Q: A tryptophan sits on a loop amid the mostly helical binding site of this target, a phospholipase C/D domain-containing protein from Bacillales. What does a 74-residue minibinder need in order to fit there?

The target is: MGSRIMHLIIANKIADSLAIKDKASFLIGGIAPDAVPAKDTSHFFKGEVQNYTRYIDYQGFLHTYRSQRESYYVLGYFTHLIADDIWLQGFNLAWLKNRMEADEGLYKLYHHDFRLLNGKLLEYYGVKDELRNWLSIQPTIMDLQEVKASEVEQFIPSALGDMEYDQDALDEKLHVFTFDQIVGYIETSADKGLIHLKPILT

The starting binder is: SLLERIAGLAQNLKSFQKEYRLYTPRFRKAVLEGFSESFSEMVEKFEKTSDDPEELKELKKIKKKFNKILKKLQ

Structure prediction before any mutation:
Amino acid sequence: MGSRIMHLIIANKIADSLAIKDKASFLIGGIAPDAVPAKDTSHFFKGEVQNYTRYIDYQGFLHTYRSQRESYYVLGYFTHLIADDIWLQGFNLAWLKNRMEADEGLYKLYHHDFRLLNGKLLEYYGVKDELRNWLSIQPTIMDLQEVKASEVEQFIPSALGDMEYDQDALDEKLHVFTFDQIVGYIETSADKGLIHLKPILT
Amino acid sequence: SLLERIAGLAQNLKSFQKEYRLYTPRFRKAVLEGFSESFSEMVEKFEKTSDDPEELKELKKIKKKFNKILKKLQ
């Protein structure tokens, strides 16, 4: 599913569009579901991959934490789930899973593309220094049943590490994705996140 | 088999057709690009490795169905 950098960029676009006041907590919420090994629980997965009914129940998450809907951390978490559901439906279950099953060599290229995309996306959006600054600000992180605050705090250095890349990574062409596919994913994820957050924040 | 995976990709495009209006036009285009590229790569690989007339006939049916749907969504 989408990388930590993709989720930070998606959350940043949403936060700017809605003028979110506690942006540091919102951005950290946007990477929190990936902070734990038990990702099935943290991502609210439903359905089955084998029969193509798999989805992420982000409405179930929002219902579970309905008494904390004013928390920017919880809302950031919510947008991560929306974005991952879009990845699942538009890439993974659509064509990517089938392609990777047909060519086992693509597994390594898939992960390599994610490493290349970190720098390419940060340079394309011009948000590297901004995101690094926001990640240095003390957020408000909540203990959720699925993800503990301490796990998220320990995850922040990994997100900062993803922002380190060299010129070779910027120059190397993607192998599995096109850059336009990833930009399209980010834009759709931000738009859908906005649609769902506007009724909550207005 | 590769032929089964090609047929599966065509079925996945048909399933995407049912829900594509839920996504922005730019993302629909990006997803269709992925379908088109993946289908072309798998078909090219199959055509290089198969001499079976019945399999090649089946591939032709799948290609026609896939291209019809792809054209509708563009």

A: Comparing mutants with the working design, the best so far, gives clues. Every structure and binding effect here is computed rather than measured. Among the residues discussed, those numbered below 50 are the binder's and the rest are the target's.

Q: Would V31N, in the binder's second helix, be preferred over the starting design?

A: No, neither is predicted to bind better. Val31 rests on the target's Gly90, whereas asparagine lies against Phe91 and hydrogen-bonds to the loop tryptophan, Trp95. The trade looks even, and valine stays.

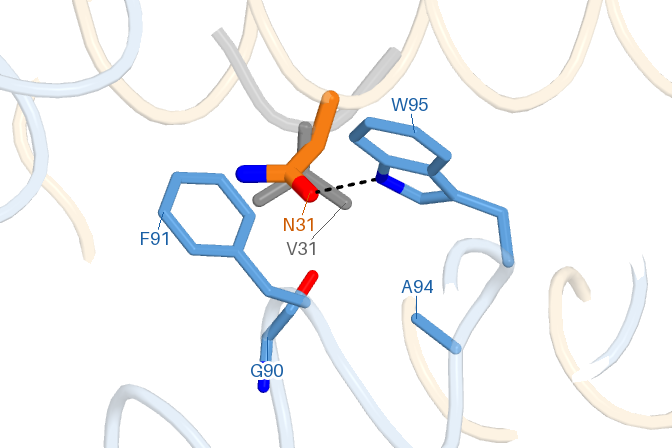
V31N beside Gly90, Phe91 and Trp95, with the old side chain gray, the new one orange and target residues blue. Each close-up shows one of several predicted models, with close polar atoms joined by dashes; a bond that most other predictions lack is treated as absent in the text.

Q: Does F27H, in the same helix, bring stronger binding?

A: No, predicted binding is about the same. Phe27 nestles among the target's Ile86, Gly90, Phe91, Gly184, Tyr185 and Thr188. In a shifted pose, histidine's smaller ring leaves Ile86 and Gly90 but hydrogen-bonds to Thr188, which may compensate. Phenylalanine remains.

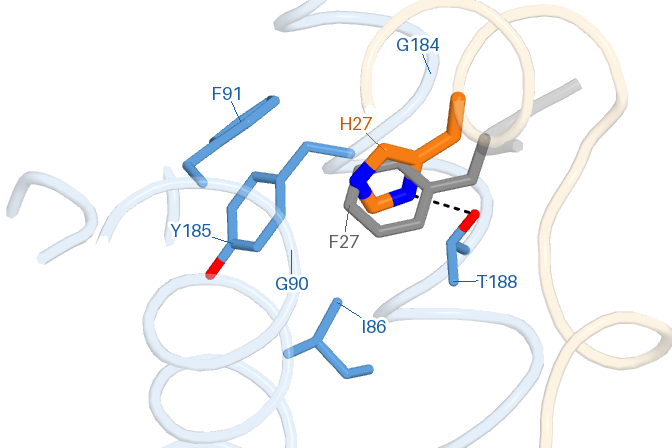
F27H among target residues Ile86, Phe91, Tyr185 and Thr188.

Q: Does binding survive V31M with F35M intact?

A: Yes, it is modelled as intact but no better, so neither is kept. Met31 covers the target's Gly90 as valine does. One turn along, Met35 keeps phenylalanine's contact with Ala94 and loses Trp95. Flexible hydrophobic chains seem adequate substitutes.

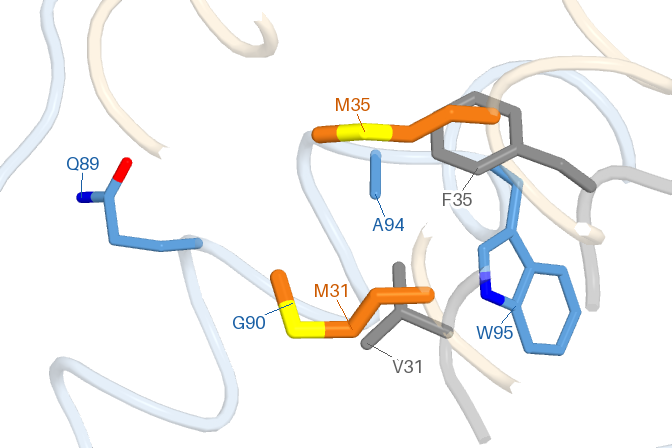
V31M and F35M near target residues Gly90, Ala94 and Trp95.

Q: Does F35Y favour binding or disfavour it?

A: It favours predicted binding greatly, and joins the working design. Tyr35 stays against the target's Ala94 and leaves Trp95. The binder's Leu9 moves from Trp95 to Ala94, and its Glu19 gains a salt bridge to Lys192. The added hydroxyl may suit a partly polar spot, but these contacts don't explain so large a gain, since similar shifts appear in neutral mutants.

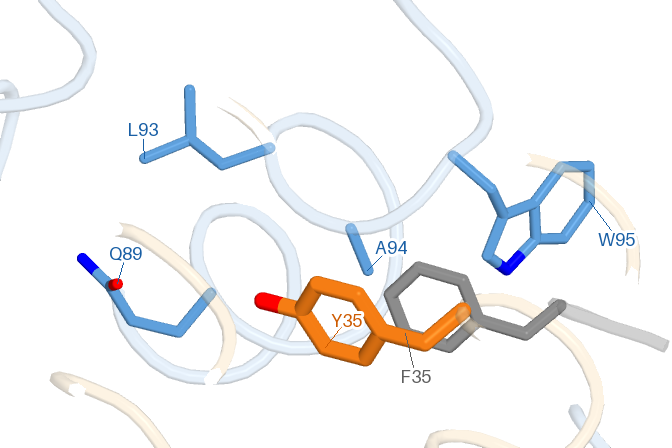
F35Y with target residues Gln89, Leu93, Ala94 and Trp95.

Q: How would T24H with F27S change the interaction?

A: It is predicted to weaken sharply. Thr24, in the loop between the binder's helices, hydrogen-bonds to the target's Thr188 through both backbone and side chain; histidine keeps only the backbone bond. Ser27 reaches just Gly184, and the binder's Arg26 loses its salt bridge to Glu187. Emptying the ring's pocket is a plausible cause, though neither change is isolated.

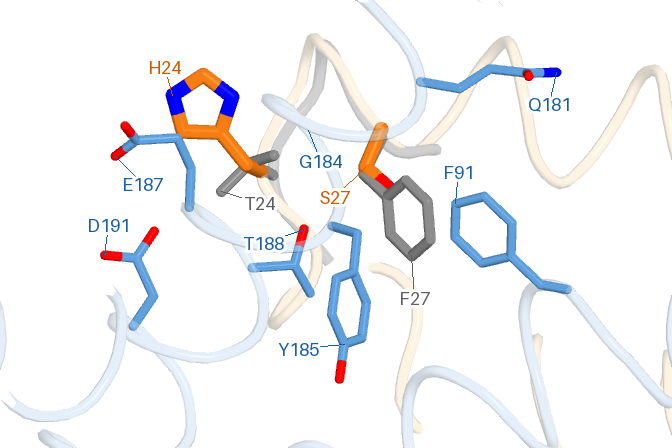
T24H and F27S near target residues Phe91, Gly184, Glu187 and Thr188.

Q: Would the mutant with E19D and T24S be preferred over the working design?

A: No, they come out about level in predicted binding. Asp19, in the first helix, still pairs with the target's Lys192. Ser24 keeps the backbone bond to Thr188 while giving up threonine's side-chain bond and packing, which suggests those are dispensable. Neither change is adopted.

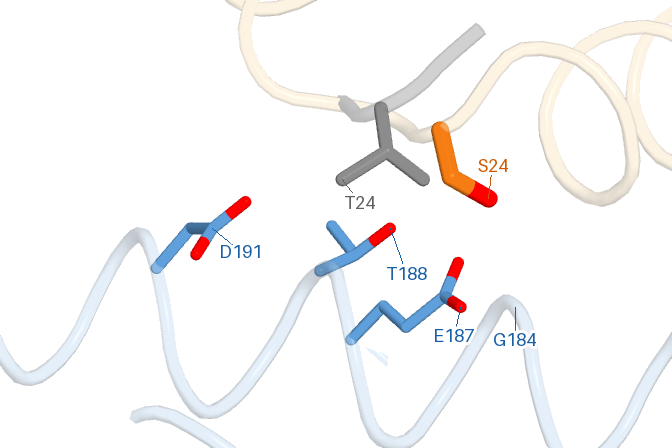
T24S beside target residues Glu187, Thr188 and Asp191.

Q: Does S15T make binding stronger?

A: No, computed binding matches the working design. Neither side chain holds a lasting contact with the target from this first-helix position, so the extra methyl probably has little to act on. Serine stays.

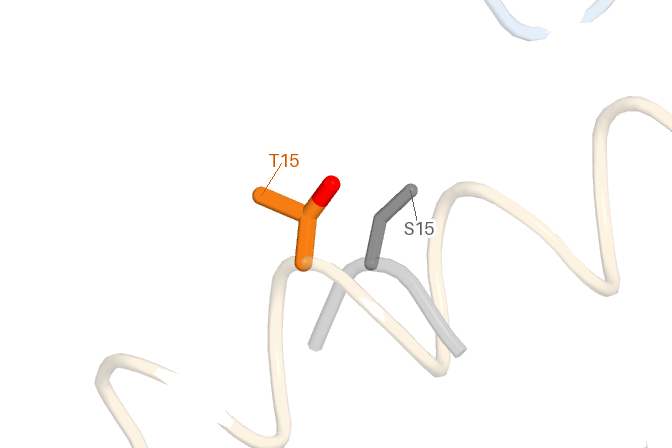
S15T, with no target residue near enough to draw.

Q: Does binding come through E37Y with E41W intact?

A: No, it is expected to weaken greatly. Glu37, on the second helix, forms a salt bridge with the target's Arg99, while tyrosine merely leans on it. Trp41 reaches Ala102 and Asp103, where glutamate has no stable partner, but contacts elsewhere fall away, including Glu19's bridge to Lys192. The added bulk apparently fails to repay the lost charge pairing.

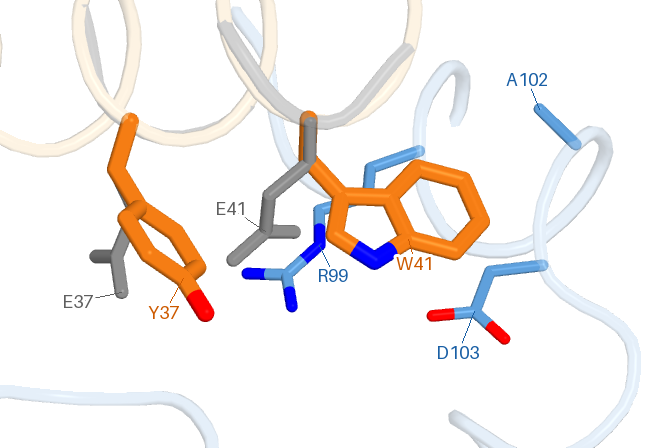
E37Y and E41W near target residues Arg99, Ala102 and Asp103, with the old binder laid onto the new pose.

Q: Is F27Y favourable or unfavourable?

A: Neither, the predictions suggest. The pose shifts, and tyrosine hydrogen-bonds to the target's backbone at Ile86 and Gly90 while surrendering phenylalanine's packing against Phe91, Gly184 and Tyr185. As with histidine, polar bonding may offset a poorer fit. Phe27 is retained.

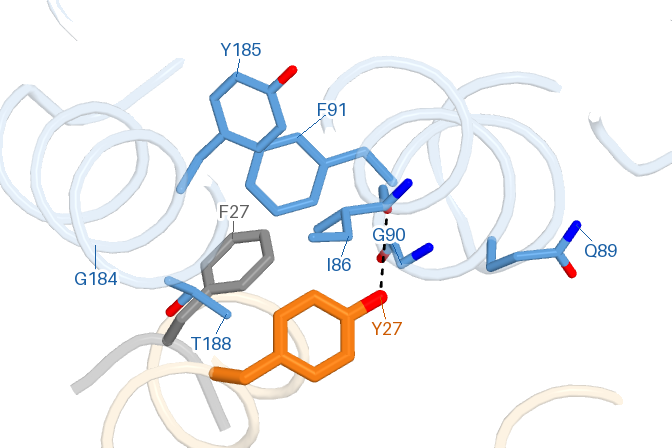
F27Y among target residues Ile86, Gly90, Phe91 and Thr188.

Q: What would L22Y with R26P do to the interaction?

A: Probably little, by the computed comparison, so both are set aside. Leu22, late in the first helix, only grazes the target, while tyrosine settles against Ile195. Proline, early in the second helix, forfeits Arg26's salt bridges to Asp180 and Glu187. Either those bridges matter little or the tyrosine makes up for them.

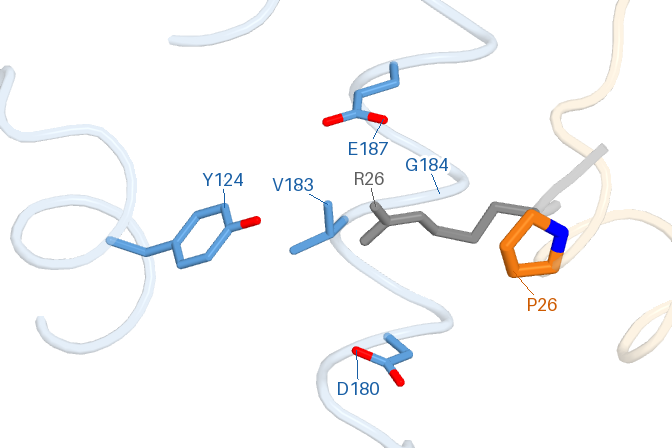
R26P opposite target residues Asp180, Gly184 and Glu187.

Q: Would a mutant carrying R5K and N12S be preferred for engaging the target?

A: Yes, it is predicted to bind far better, and both first-helix changes join Tyr35 in the working design. Lys5 preserves arginine's salt bridge to the target's Glu101 and adds packing against Tyr52. Ser12 keeps asparagine's contact with Tyr52, leaves Leu93, and hydrogen-bonds to Gln89 through backbone and side chain. The binder's Phe16 also meets Gln89, and its Leu22 meets Lys192. Smaller side chains may let the helix seat closer, but the credit belongs to the pair.

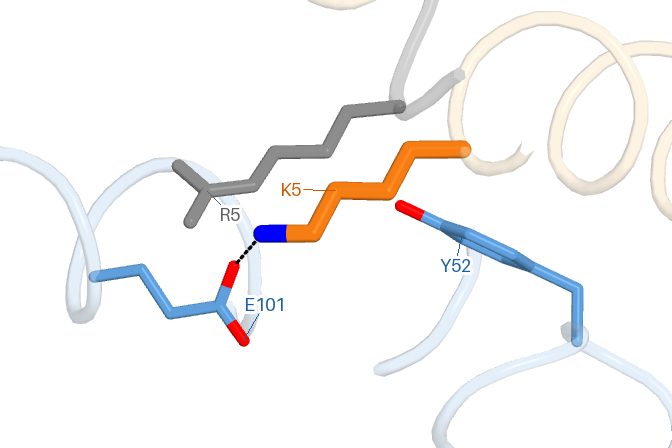
R5K beside target residues Tyr52 and Glu101.

Q: Do Y23R and F27V together bring stronger binding?

A: No, predicted binding is far weaker. In the working design, the loop's Tyr23 lies against the target's Ile86 and Thr188, which Phe27 also touches. The mutant cannot be placed reliably, so its contacts are unknown. Removing both rings may strip away the interface's hydrophobic centre.

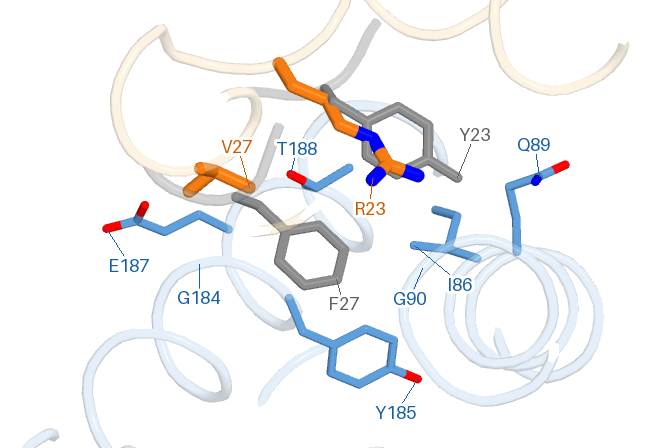
Y23R and F27V laid onto the earlier design's pose, near target residues Ile86, Tyr185 and Thr188.

Q: Does binding survive Y23S with S38V?

A: No, it falls steeply in the predictions. Ser23 loses the target's Ile86 and scarcely reaches Thr188. On the second helix, Ser38 hydrogen-bonds to the backbone of Ala94; valine has no hydroxyl and sits against Trp95 and Asn98 instead. Lys5's bridge to Glu101 also goes. Either change could be responsible.

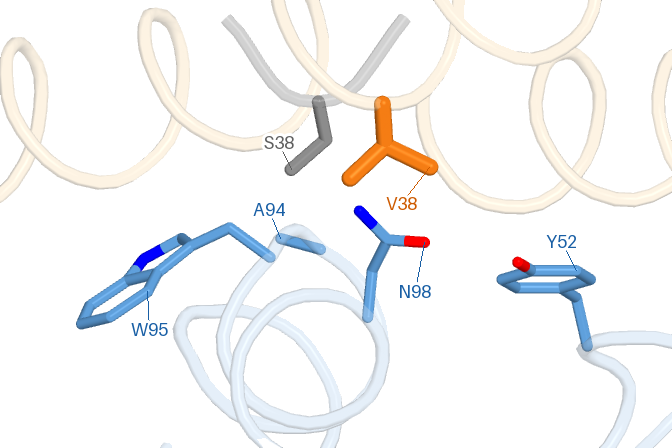
S38V beside target residues Ala94, Trp95 and Asn98.

Q: Does F16L with F27W favour binding or disfavour it?

A: It strongly disfavours modelled binding. Leu16 only brushes the target's Gln89, where phenylalanine packs. Trp27 touches the same residues as Phe27, yet the binder's Leu22 and Tyr23 lose Lys192 and Ile86, respectively. The larger ring may push its neighbours away, or losing Phe16 may loosen the first helix.

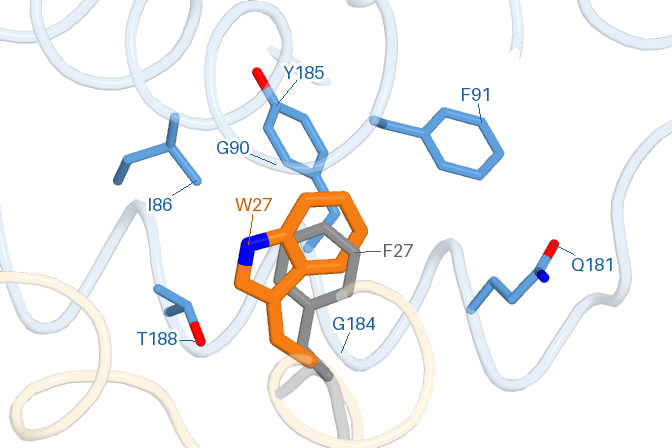
F27W among target residues Ile86, Phe91, Tyr185 and Thr188.

Q: How would F27L with A30E alter the interaction?

A: It would be expected to weaken it. Leu27 retains only the target's Phe91 and Gly184. Glu30 lies against Gln181, which alanine hardly reaches, but Thr24's side-chain bond to Thr188 and Lys5's bridge to Glu101 disappear. An underfilled pocket is a reasonable inference, though the new charge may contribute.

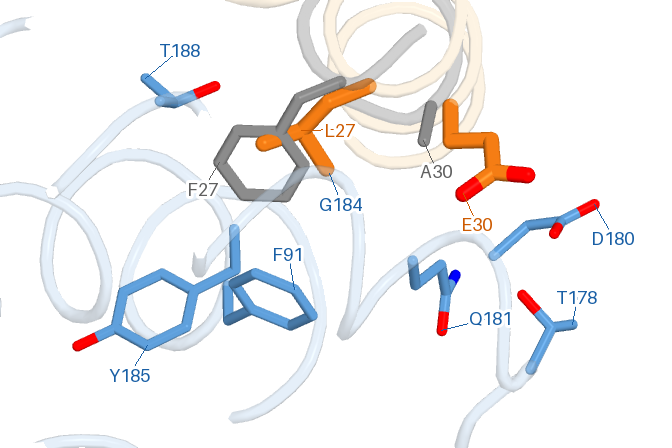
F27L and A30E near target residues Phe91, Asp180, Gln181 and Gly184.

Q: Which design ranks best overall?

A: The one carrying R5K, N12S and F35Y. It is predicted to bind far better than the start, with a confidently modelled interface.

Its sequence is: SLLEKIAGLAQSLKSFQKEYRLYTPRFRKAVLEGYSESFSEMVEKFEKTSDDPEELKELKKIKKKFNKILKKLQ

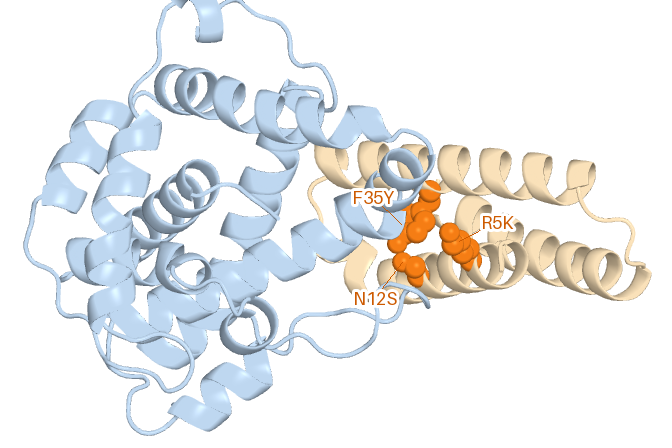
The whole complex, with the target pale blue, the binder pale orange and the side chains from R5K, N12S and F35Y as orange spheres.

Q: So what does this target want from a binder?

A: The predictions favour a single aromatic ring at binder position 27, where the target's Gly90 and Gly184 probably leave room for it. Phenylalanine, histidine and tyrosine serve about equally, and Tyr23 extends that packing. At 35 they favour tyrosine, the only gain traced to a single change. In the best design it hydrogen-bonds to the target's Gln89, which the binder's Ser12 and Phe16 also engage. Lys5 and Ser12 are favoured as a pair. Around this core, the binder's Lys5, Glu19 and Glu37 complement the target's Glu101, Lys192 and Arg99, and Ser38 offers a hydroxyl to the backbone of Ala94.

Positions 15, 22, 26 and 31 tolerate the changes tried. The predictions argue against non-aromatic residues or tryptophan at 27, removing the rings at 16 or 23, valine at 38, and large aromatics at 37 and 41. Each of those warnings comes from a double mutant, so the blame for any one change remains uncertain.